A lone tryptophan lay among the many charged residues of the site studied here, on a DUF6082 family protein from Streptomyces. The site combined helical surfaces with loop residues, and acidic side chains were prominent in both. The binder was a nanobody, numbered sequentially along its chain rather than by an antibody convention. All structures and effects on binding were computed, not measured, and may be mistaken.

Target sequence: MELDETALRRTSLAHQQRMHWELLTRALDDPSLAEVMDPYDKGIPAERRRQFIYANAWYVYLYHVHQAGLVSRDELYAALREYFQSPIFREYWEASRHMRASLDADSAEARMGRMVDGLVEDIDAADTDEWWVVGTPPSD

Starting nanobody: QVQLVESGGGLVQAEGSLRLSCLVSGDNFDKYIKGWYRQAPGKQREFVARIYSYGSTRYADSVRGRFTISKDNSKKTLYLQMGSLQPEDTAVYYCRLRYYRGYWGQGTQVTVSS

Predicted starting complex, target first:
């Protein structure tokens, strides 16, 4: 039986993502290893920088789940709304802004980033603590 | 439980300067994402400036280069230094603290005459 090249590529990508997650997990458990892949300003405390590494892992996971077609755009927005209720996630978003500046404006990652930019501003400005009603998904 | 008291507003002529202060009562001042919003008569409240717990700042395009947000953790005070003021900056300015819950100050009036 011949395997579809698309299915093989998807399976290989999933294995690579799991391997990457395992490496991140070791870095999160050991501050000396975290320093190897810590892209954040050293003026930020080391514990907070590790929290940002963890936040980025969740963000990238959600990006890939959406790119693989496992969640819709509306489901993506709802999940992002939930993640960014965390003030640490919102701080992560600002701390990592310069890392996103080089993205192609037409890329899927840049579009998702603009969705989050709008969401973070809506959460910051909201008069209510009811996070499930905050924000409006951007138009396609 | 958390109270915010703004001060430093007033009447100033165009091109003038003011410094707003927001004194915060309560614990955990350091952890909040802190900011200033403003609302002119008949308009929606709009973002002015934000400072994160680690010190990074963001500004609305309309105030960048003229306003500076800062904080003093030991005094539990948030500041907004406003320079090169224009009549369009006339508004009630609100202190904002945000973590999981958010808090607003009562506002301080800034009036810039031409």
């Amino acid at each position: 039986m011949e395997l579809d090249e698309t299915a093989l590529r998807r399976t290989s990508l999933a294995h690579q993502q799991r391997m990457h997650w395992e490496l991140l997990t070791r870095a999160l458990d050991d501050p000396s290893l975290a320093e190897v892949m810590d892209p954040y300003d050293k003026g930020i405390p080391a514990e907070r920088r590790r929290q940002f590494i963890y936040a980025n892992a969740w963000y990238v996971y959600l990006y890939h789940v959406h790119q693989a077609g496992l969640v819709s755009r509306d489901e993506l927005y709802a999940a992002l709304r939930e993640y960014f209720q965390s003030p640490i996630f919102r701080e992560y978003w600002e701390a990592s802004r310069h890392m996103r500046a080089s993205l192609d404006a037409d890329s899927a990652e840049a579009r998702m980033g603009r969705m989050v930019d709008g969401l973070v501003e809506d959460i910051d400005a909201a008069d209510t603590d009811e996070w499930w009603v905050v924000g409006t998904p951007p138009s396609d | 439980q958390v109270q915010l008291v703004e001060s430093g507003g007033g009447l100033v002529q165009a091109e003038g300067s003011l410094r707003l202060s927001c004194l915060v009562s309560g614990d955990n001042f350091d952890k909040y994402i802190k900011g200033w919003y403003r609302q002119a008569p008949g308009k929606q409240r709009e973002f002015v400036a934000r400072i994160y717990s680690y010190g990074s700042t963001r500004y609305a395009d309309s105030v960048r280069g003229r306003f500076t947000i800062s904080k003093d953790n030991s005094k539990k005070t948030l500041y907004l230094q406003m320079g090169s003021l224009q009549p369009e900056d006339t508004a009630v300015y609100y202190c904002r603290l945000r973590y999981y819950r958010g808090y607003w100050g009562q506002g301080t009036q800034v009036t810039v005459s031409s």

In the starting model, the nanobody's CDR2 lay against target Glu91 and Glu94 and reached Glu121 and Asp124. Its CDR3 extended from target Pro87 to Asp129. Each round mutated the working design, the best so far, and was judged against it.

## Round 1: Arg50Lys and Tyr52Ile

These two CDR2 mutations were expected to reduce affinity sharply. Binder Arg50 had formed salt bridges with target Glu121 and Asp124, whereas lysine paired with Glu94 and Asp124. Tyr52 had packed against target Glu91 and Glu94, but isoleucine reached only Glu94. Binder Ile33, in CDR1, also lost Glu91. Poorer coverage of that glutamate may have mattered, although the mutations were not separated.

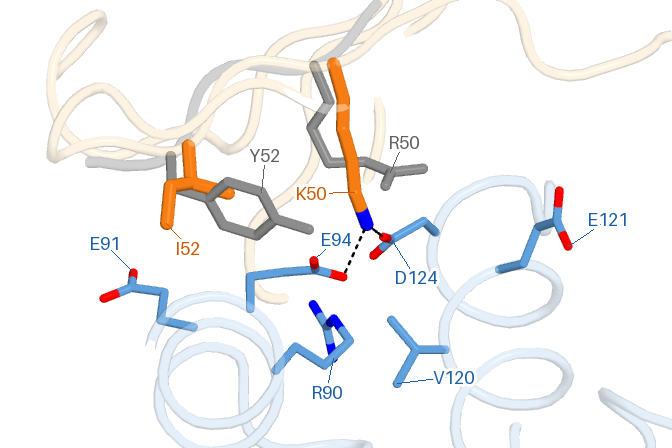
Arg50Lys and Tyr52Ile near target Glu91, Glu94, Glu121 and Asp124, with old side chains in gray, new ones in orange and target residues in blue. In every panel, a dashed line is a polar contact in that particular model; some don't hold up in repeat predictions, and the text doesn't count them.

## Round 2: Tyr52Ala

With Tyr52Ala alone, predicted binding was far weaker, and the nanobody could no longer be placed reliably. A methyl group could hardly replace a ring that had spanned target Glu91 and Glu94. Glutamates offer nonpolar carbons behind their charged tips, and a broad face resting on these was probably an important anchor.

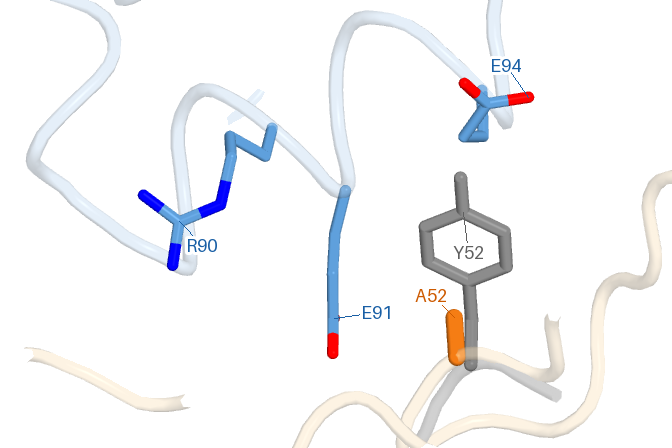
Tyr52Ala beside target Arg90, Glu91 and Glu94.

## Round 3: Arg50Leu, Arg58Tyr and Tyr99Trp

The variant came out far behind in the prediction. In CDR2, Leu50 still touched target Asp124 but could form neither of the arginine's salt bridges. Tyr58 gave up packing and charge pairing with target Glu94 for a hydrogen bond and packing with Glu121. In CDR3, Trp99 kept target Pro87 and added Ile88, but lost the backbone hydrogen bond to Arg90. The added packing apparently did not offset these combined losses.

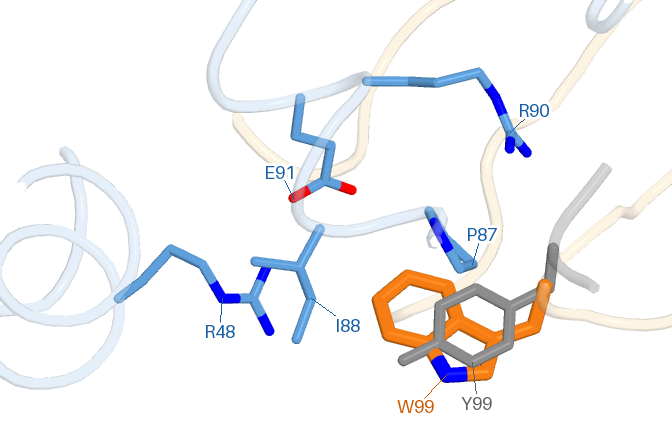
Tyr99Trp near target Pro87, Ile88 and Arg90.

## Round 4: Arg58Lys and Tyr99Phe

This conservative pair was expected to reduce affinity. Phe99 preserved the tyrosine's packing on target Pro87 and its backbone hydrogen bond to Arg90. Lys58, however, left target Glu94 for a salt bridge with Glu121, while remaining near the like charge of Arg97. Losing contact with Glu94 was the more plausible cost.

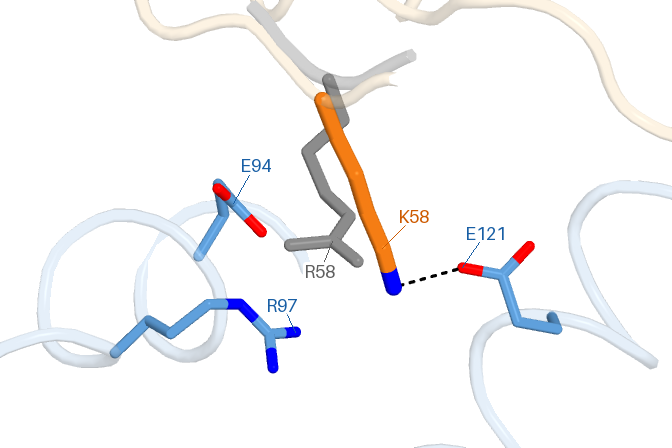
Arg58Lys among target Glu94, Arg97 and Glu121.

## Round 5: Ser53Asn, Ser56Asn and Arg58Lys

Predicted binding was weaker with these CDR2 mutations. Asn53 packed against target Glu91 without the serine's hydrogen bond, and Asn56, like the serine before it, only grazed the target. Lys58 again exchanged target Glu94 for Glu121. The repetition cast suspicion on that exchange, though it never occurred alone. The starting sequence remained the working design.

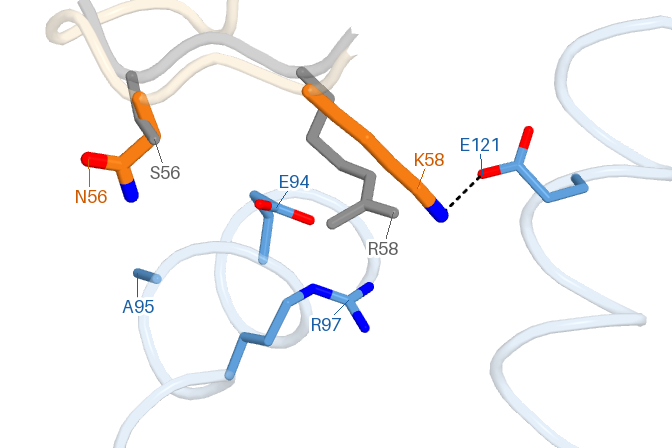
Arg58Lys and Ser56Asn near target Glu94, Ala95, Arg97 and Glu121.

## Round 6: Tyr54Gly, Arg98Lys and Gly102Ser

The three mutations came out ahead in the prediction and were carried forward. In CDR2, Tyr54 had packed on target Ile44, whereas glycine hydrogen-bonded through its backbone to Glu91. In CDR3, Arg98 had sat near the like charge of target Arg90. Lysine instead packed on Asp124 and hydrogen-bonded to the backbone of Ile123 and Ala126, whose carbonyl oxygens suit an ammonium group. Ser102 made a backbone hydrogen bond to target Asp127, where glycine had merely brushed Asp129.

The pose also shifted. Binder Ile33 moved from target Glu91 to Pro87 and Arg90, Tyr52 gained Arg90, and Arg50 lost Glu121. A closer CDR2 fit and relief of repulsion may both have helped, but no single mutation could be credited.

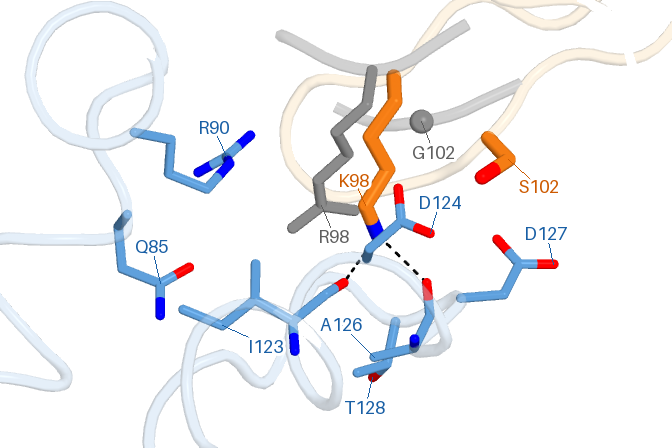
Arg98Lys and Gly102Ser near target Arg90, Ile123, Asp124, Ala126 and Asp127.

## Round 7: Ser56Phe, Arg96Trp and Arg101Lys

Predicted binding became much weaker. Phe56 spread its packing from target Glu91 onto Glu94 and Ala95, but lacked the hydroxyl that had bonded to Glu91. In CDR3, Trp96 scarcely reached target Asp124, which the arginine had held by a salt bridge and a hydrogen bond to its backbone. Lys101 still packed on target Asp129 but lost the salt bridge and the contact with Thr128. Each mutation thus removed a polar bond to an acidic residue, a likely source of the decline.

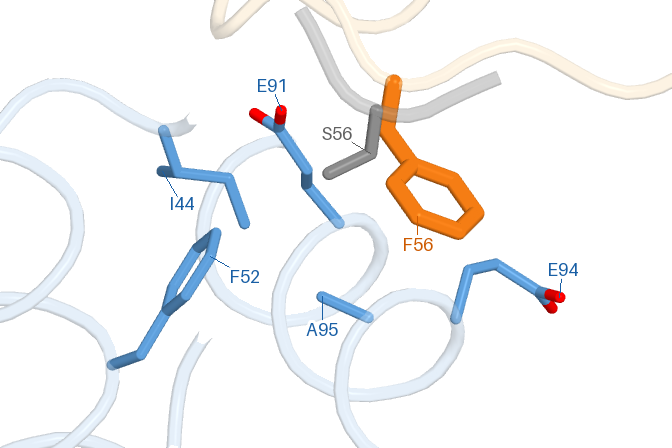
Ser56Phe beside target Glu91, Glu94 and Ala95.

## Round 8: Arg58Trp, Lys98Tyr and Tyr100Lys

A large reduction in affinity was expected from this combination. No dependable pose emerged, so only the former contacts could be read. Binder Arg58 had engaged target Glu94, Lys98 had bonded to the backbone of Ile123 and Ala126, and Tyr100 had packed on Gln85 and Trp131. Bulky rings may have fitted poorly in place of the two flexible basic side chains.

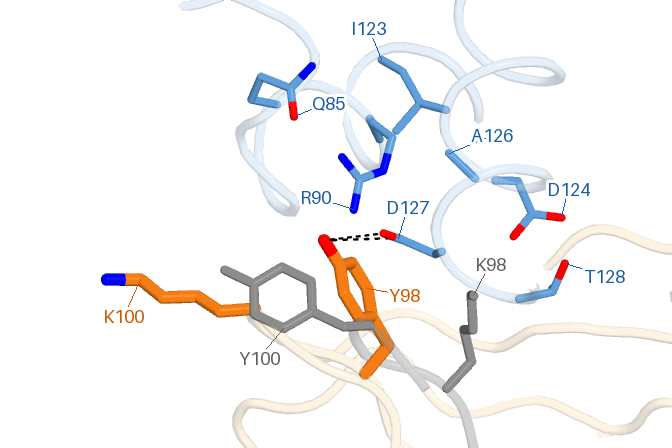
Lys98Tyr and Tyr100Lys with target Gln85, Ile123, Asp124 and Ala126.

## Round 9: Tyr52Val and Arg101Leu

The pair fell far behind in the prediction, and its placement on the target was uncertain. Valine was probably too short to cover target Arg90, Glu91 and Glu94 as the tyrosine had, echoing the alanine result. Leucine could not replace the charge pairing of binder Arg101 with target Asp129.

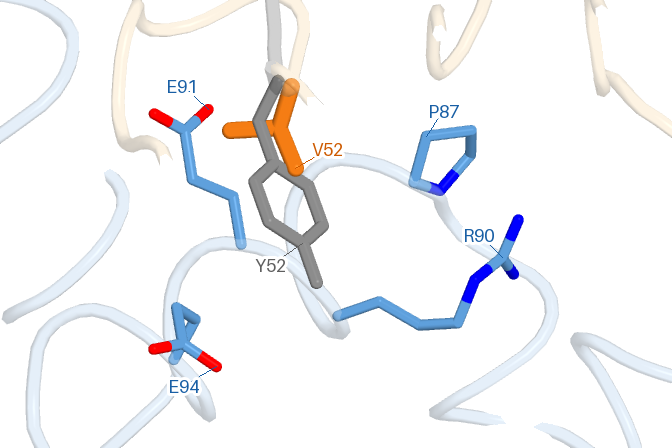
Tyr52Val, laid onto the working design's pose, near target Arg90, Glu91 and Glu94.

## Round 10: Tyr52Arg, Gly54Pro and Thr57Leu

Predicted binding was far weaker with this trio, and no trustworthy complex was obtained. Arginine at binder position 52 might have suited the glutamates, but it removed the ring and brought a positive charge toward target Arg90. Proline lacks the amide hydrogen with which Gly54 presumably bonded to target Glu91. Thr57 had hardly touched the target, so its contacts explained little.

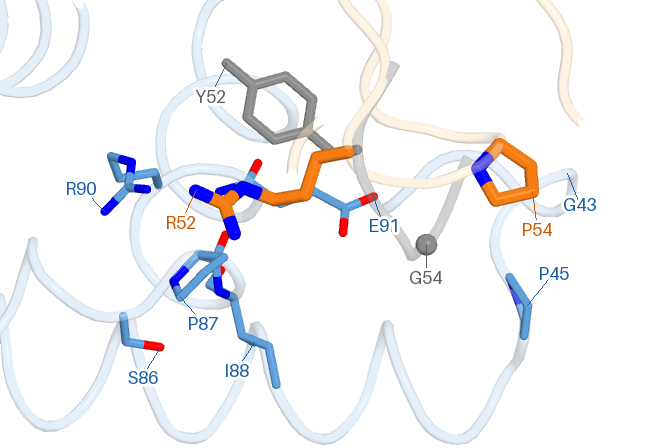
Tyr52Arg and Gly54Pro, laid onto the working design's pose, near target Pro87, Arg90 and Glu91.

## Round 11: Ser56Thr

Ser56Thr was expected to enhance affinity and entered the working design. Threonine kept the serine's backbone and side-chain hydrogen bonds to target Glu91, while extending its packing to Glu94 and Ala95. Binder Arg101 also gained contact with target Asp127. Phenylalanine had reached the same helical patch without a hydroxyl, so the benefit probably came from adding a little bulk while preserving the polar bond.

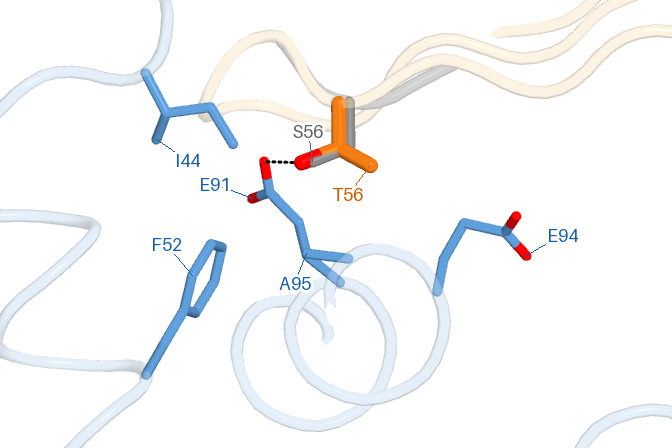
Ser56Thr against target Glu91, Glu94 and Ala95.

## Round 12: Tyr52Asn, Ser53Gly and Arg58Gly

These smaller CDR2 residues came out far behind in the prediction, with no reliable pose. They removed the ring over target Arg90, Glu91 and Glu94, the hydroxyl that had bonded to Arg48, and a second side chain resting on Glu94. The ring's loss alone might have sufficed, leaving the effect of the glycines unknown.

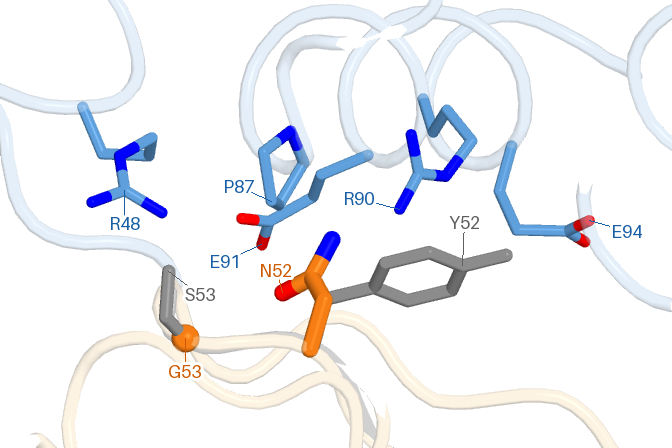
Tyr52Asn and Ser53Gly, laid onto the working design's pose, near target Arg48, Arg90, Glu91 and Glu94.

## Round 13: Tyr52Phe and Arg58Pro

Predicted binding was essentially unchanged, and the pair was not adopted. Phe52 packed on target Arg90, Glu91 and Glu94 just as tyrosine had, suggesting that the ring mattered more than its hydroxyl. Pro58 lost the salt bridge to target Glu94 but kept the packing, and no longer placed a positive charge near Arg97. Those electrostatic changes may have cancelled. Unlike lysine at this position, proline stayed in contact with Glu94.

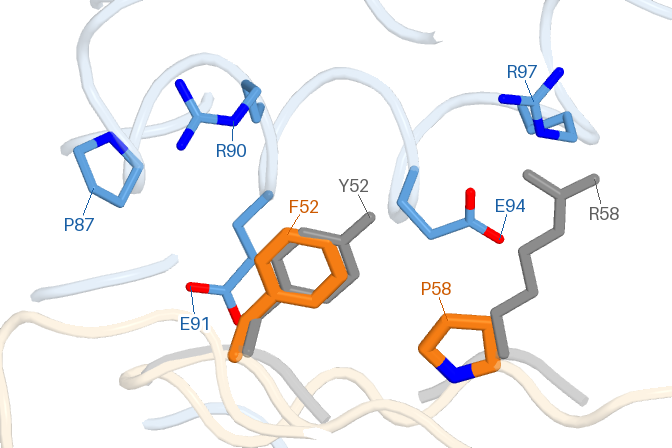
Tyr52Phe and Arg58Pro near target Arg90, Glu91, Glu94 and Arg97.

## Round 14: Ile33Ser, Arg58Tyr and Arg96Pro

Together these mutations were expected to reduce affinity greatly, and the binding arrangement could not be resolved. Serine offered little to replace the packing of binder Ile33 on target Pro87 and Arg90. Tyrosine displaced the arginine lying on target Glu94, and proline could reproduce neither of Arg96's bonds to Asp124. With three loops altered at once, the cost could not be apportioned.

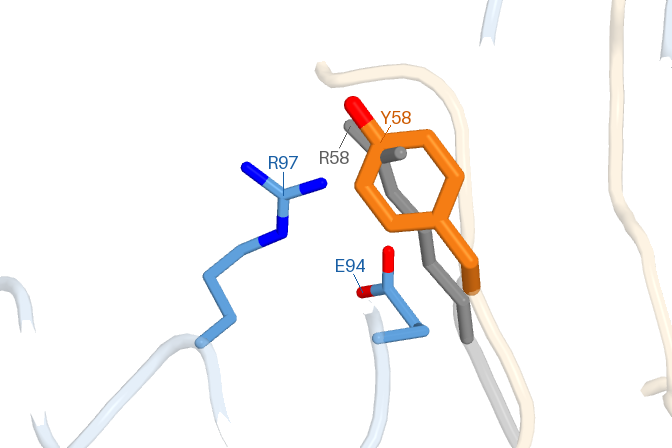
Arg58Tyr beside target Glu94 and Arg97.

## Round 15: Ser53Tyr and Gly55Ser

The outcome was much weaker predicted binding. Tyr53 packed on target Arg48 but lost the serine's hydrogen bond to it. Ser55 made only marginal contact with target Glu91, to which the glycine backbone had bonded. This stretch of CDR2 seemed to need small residues to bring its backbone close to the glutamate.

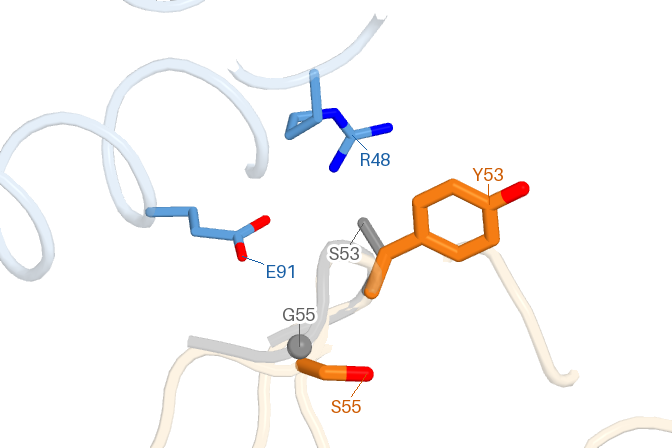
Ser53Tyr and Gly55Ser beside target Arg48 and Glu91.

## Round 16: Arg50Lys

On its own, Arg50Lys left predicted affinity about the same, and arginine was retained. Both side chains formed a salt bridge with target Asp124, so either positive group apparently served. This pointed to Tyr52Ile as the likelier cause of the loss in round 1, although the pose had since shifted.

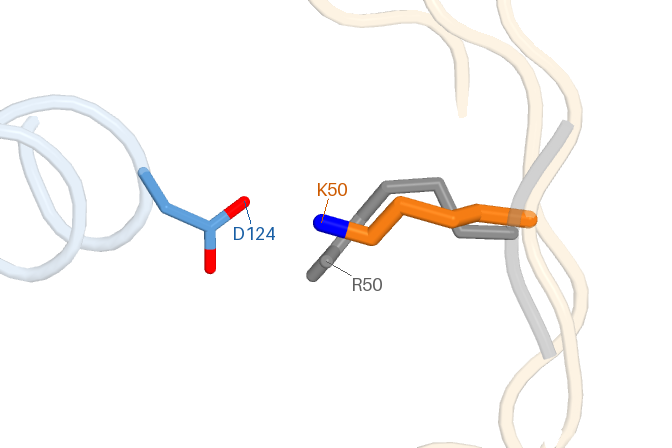
Arg50Lys beside target Asp124.

## Round 17: Tyr99Leu and Tyr100Arg

These CDR3 mutations came out ahead in the prediction and were kept. Leu99 preserved the packing on target Pro87 and the backbone hydrogen bond to Arg90, so an aromatic ring appeared unnecessary there. Arg100 lost target Gln85 but still packed on Trp131. A cation–π interaction with the tryptophan, or attraction to the nearby acidic loop, could have helped, but the contacts alone did not explain the gain.

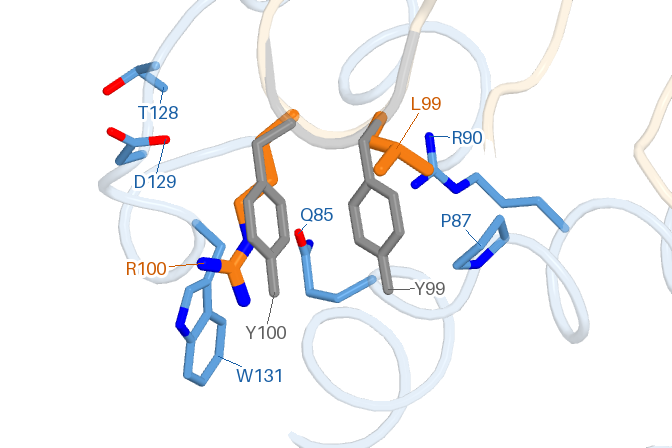
Tyr100Arg and Tyr99Leu near target Gln85, Pro87, Arg90, Asp129 and Trp131.

## The design and its target

The best design overall carried Tyr54Gly, Ser56Thr, Arg98Lys, Tyr99Leu, Tyr100Arg and Gly102Ser. Its predicted binding was far stronger than that of the starting nanobody, and its interface was modelled with confidence.

Final nanobody: QVQLVESGGGLVQAEGSLRLSCLVSGDNFDKYIKGWYRQAPGKQREFVARIYSGGTTRYADSVRGRFTISKDNSKKTLYLQMGSLQPEDTAVYYCRLKLRRSYWGQGTQVTVSS

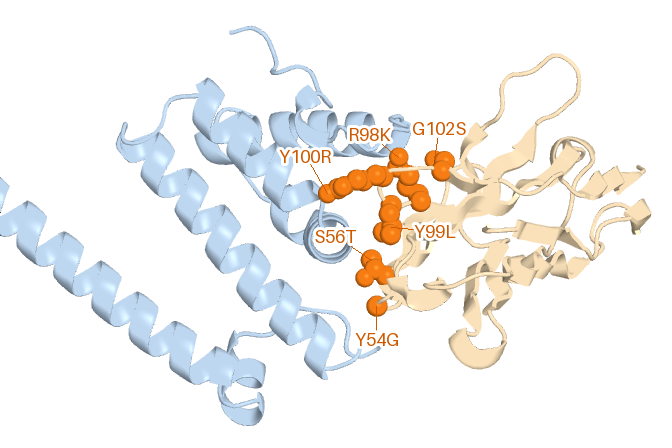
The final complex, with the target in pale blue, the binder in pale orange and side chains differing from the start as orange spheres.

Against the target helix bearing Arg90, Glu91 and Glu94, the predictions favored an aromatic ring at binder position 52, either tyrosine or phenylalanine. Beside it they favored small residues: Ser53 bonding to target Arg48, and Gly54, Gly55 and Thr56 surrounding Glu91 with hydrogen bonds. Binder position 58 fared best when it stayed against Glu94, and Ile33 and Leu99 supplied nonpolar cover for target Pro87.

Along the target's acidic stretch, the predictions favored positive side chains. Arginine or lysine at binder position 50 and arginine at 96 paired with Asp124, Lys98 bonded to the neighboring backbone, and Arg101 paired with Asp129. Ser102 bonded to Asp127, while Arg100 lay against Trp131. The changes to avoid were a nonaromatic residue at 52, crowding of the CDR2 turn, and the exchange of polar bonds for hydrophobic bulk, although most of these preferences were inferred from mutations made in combination.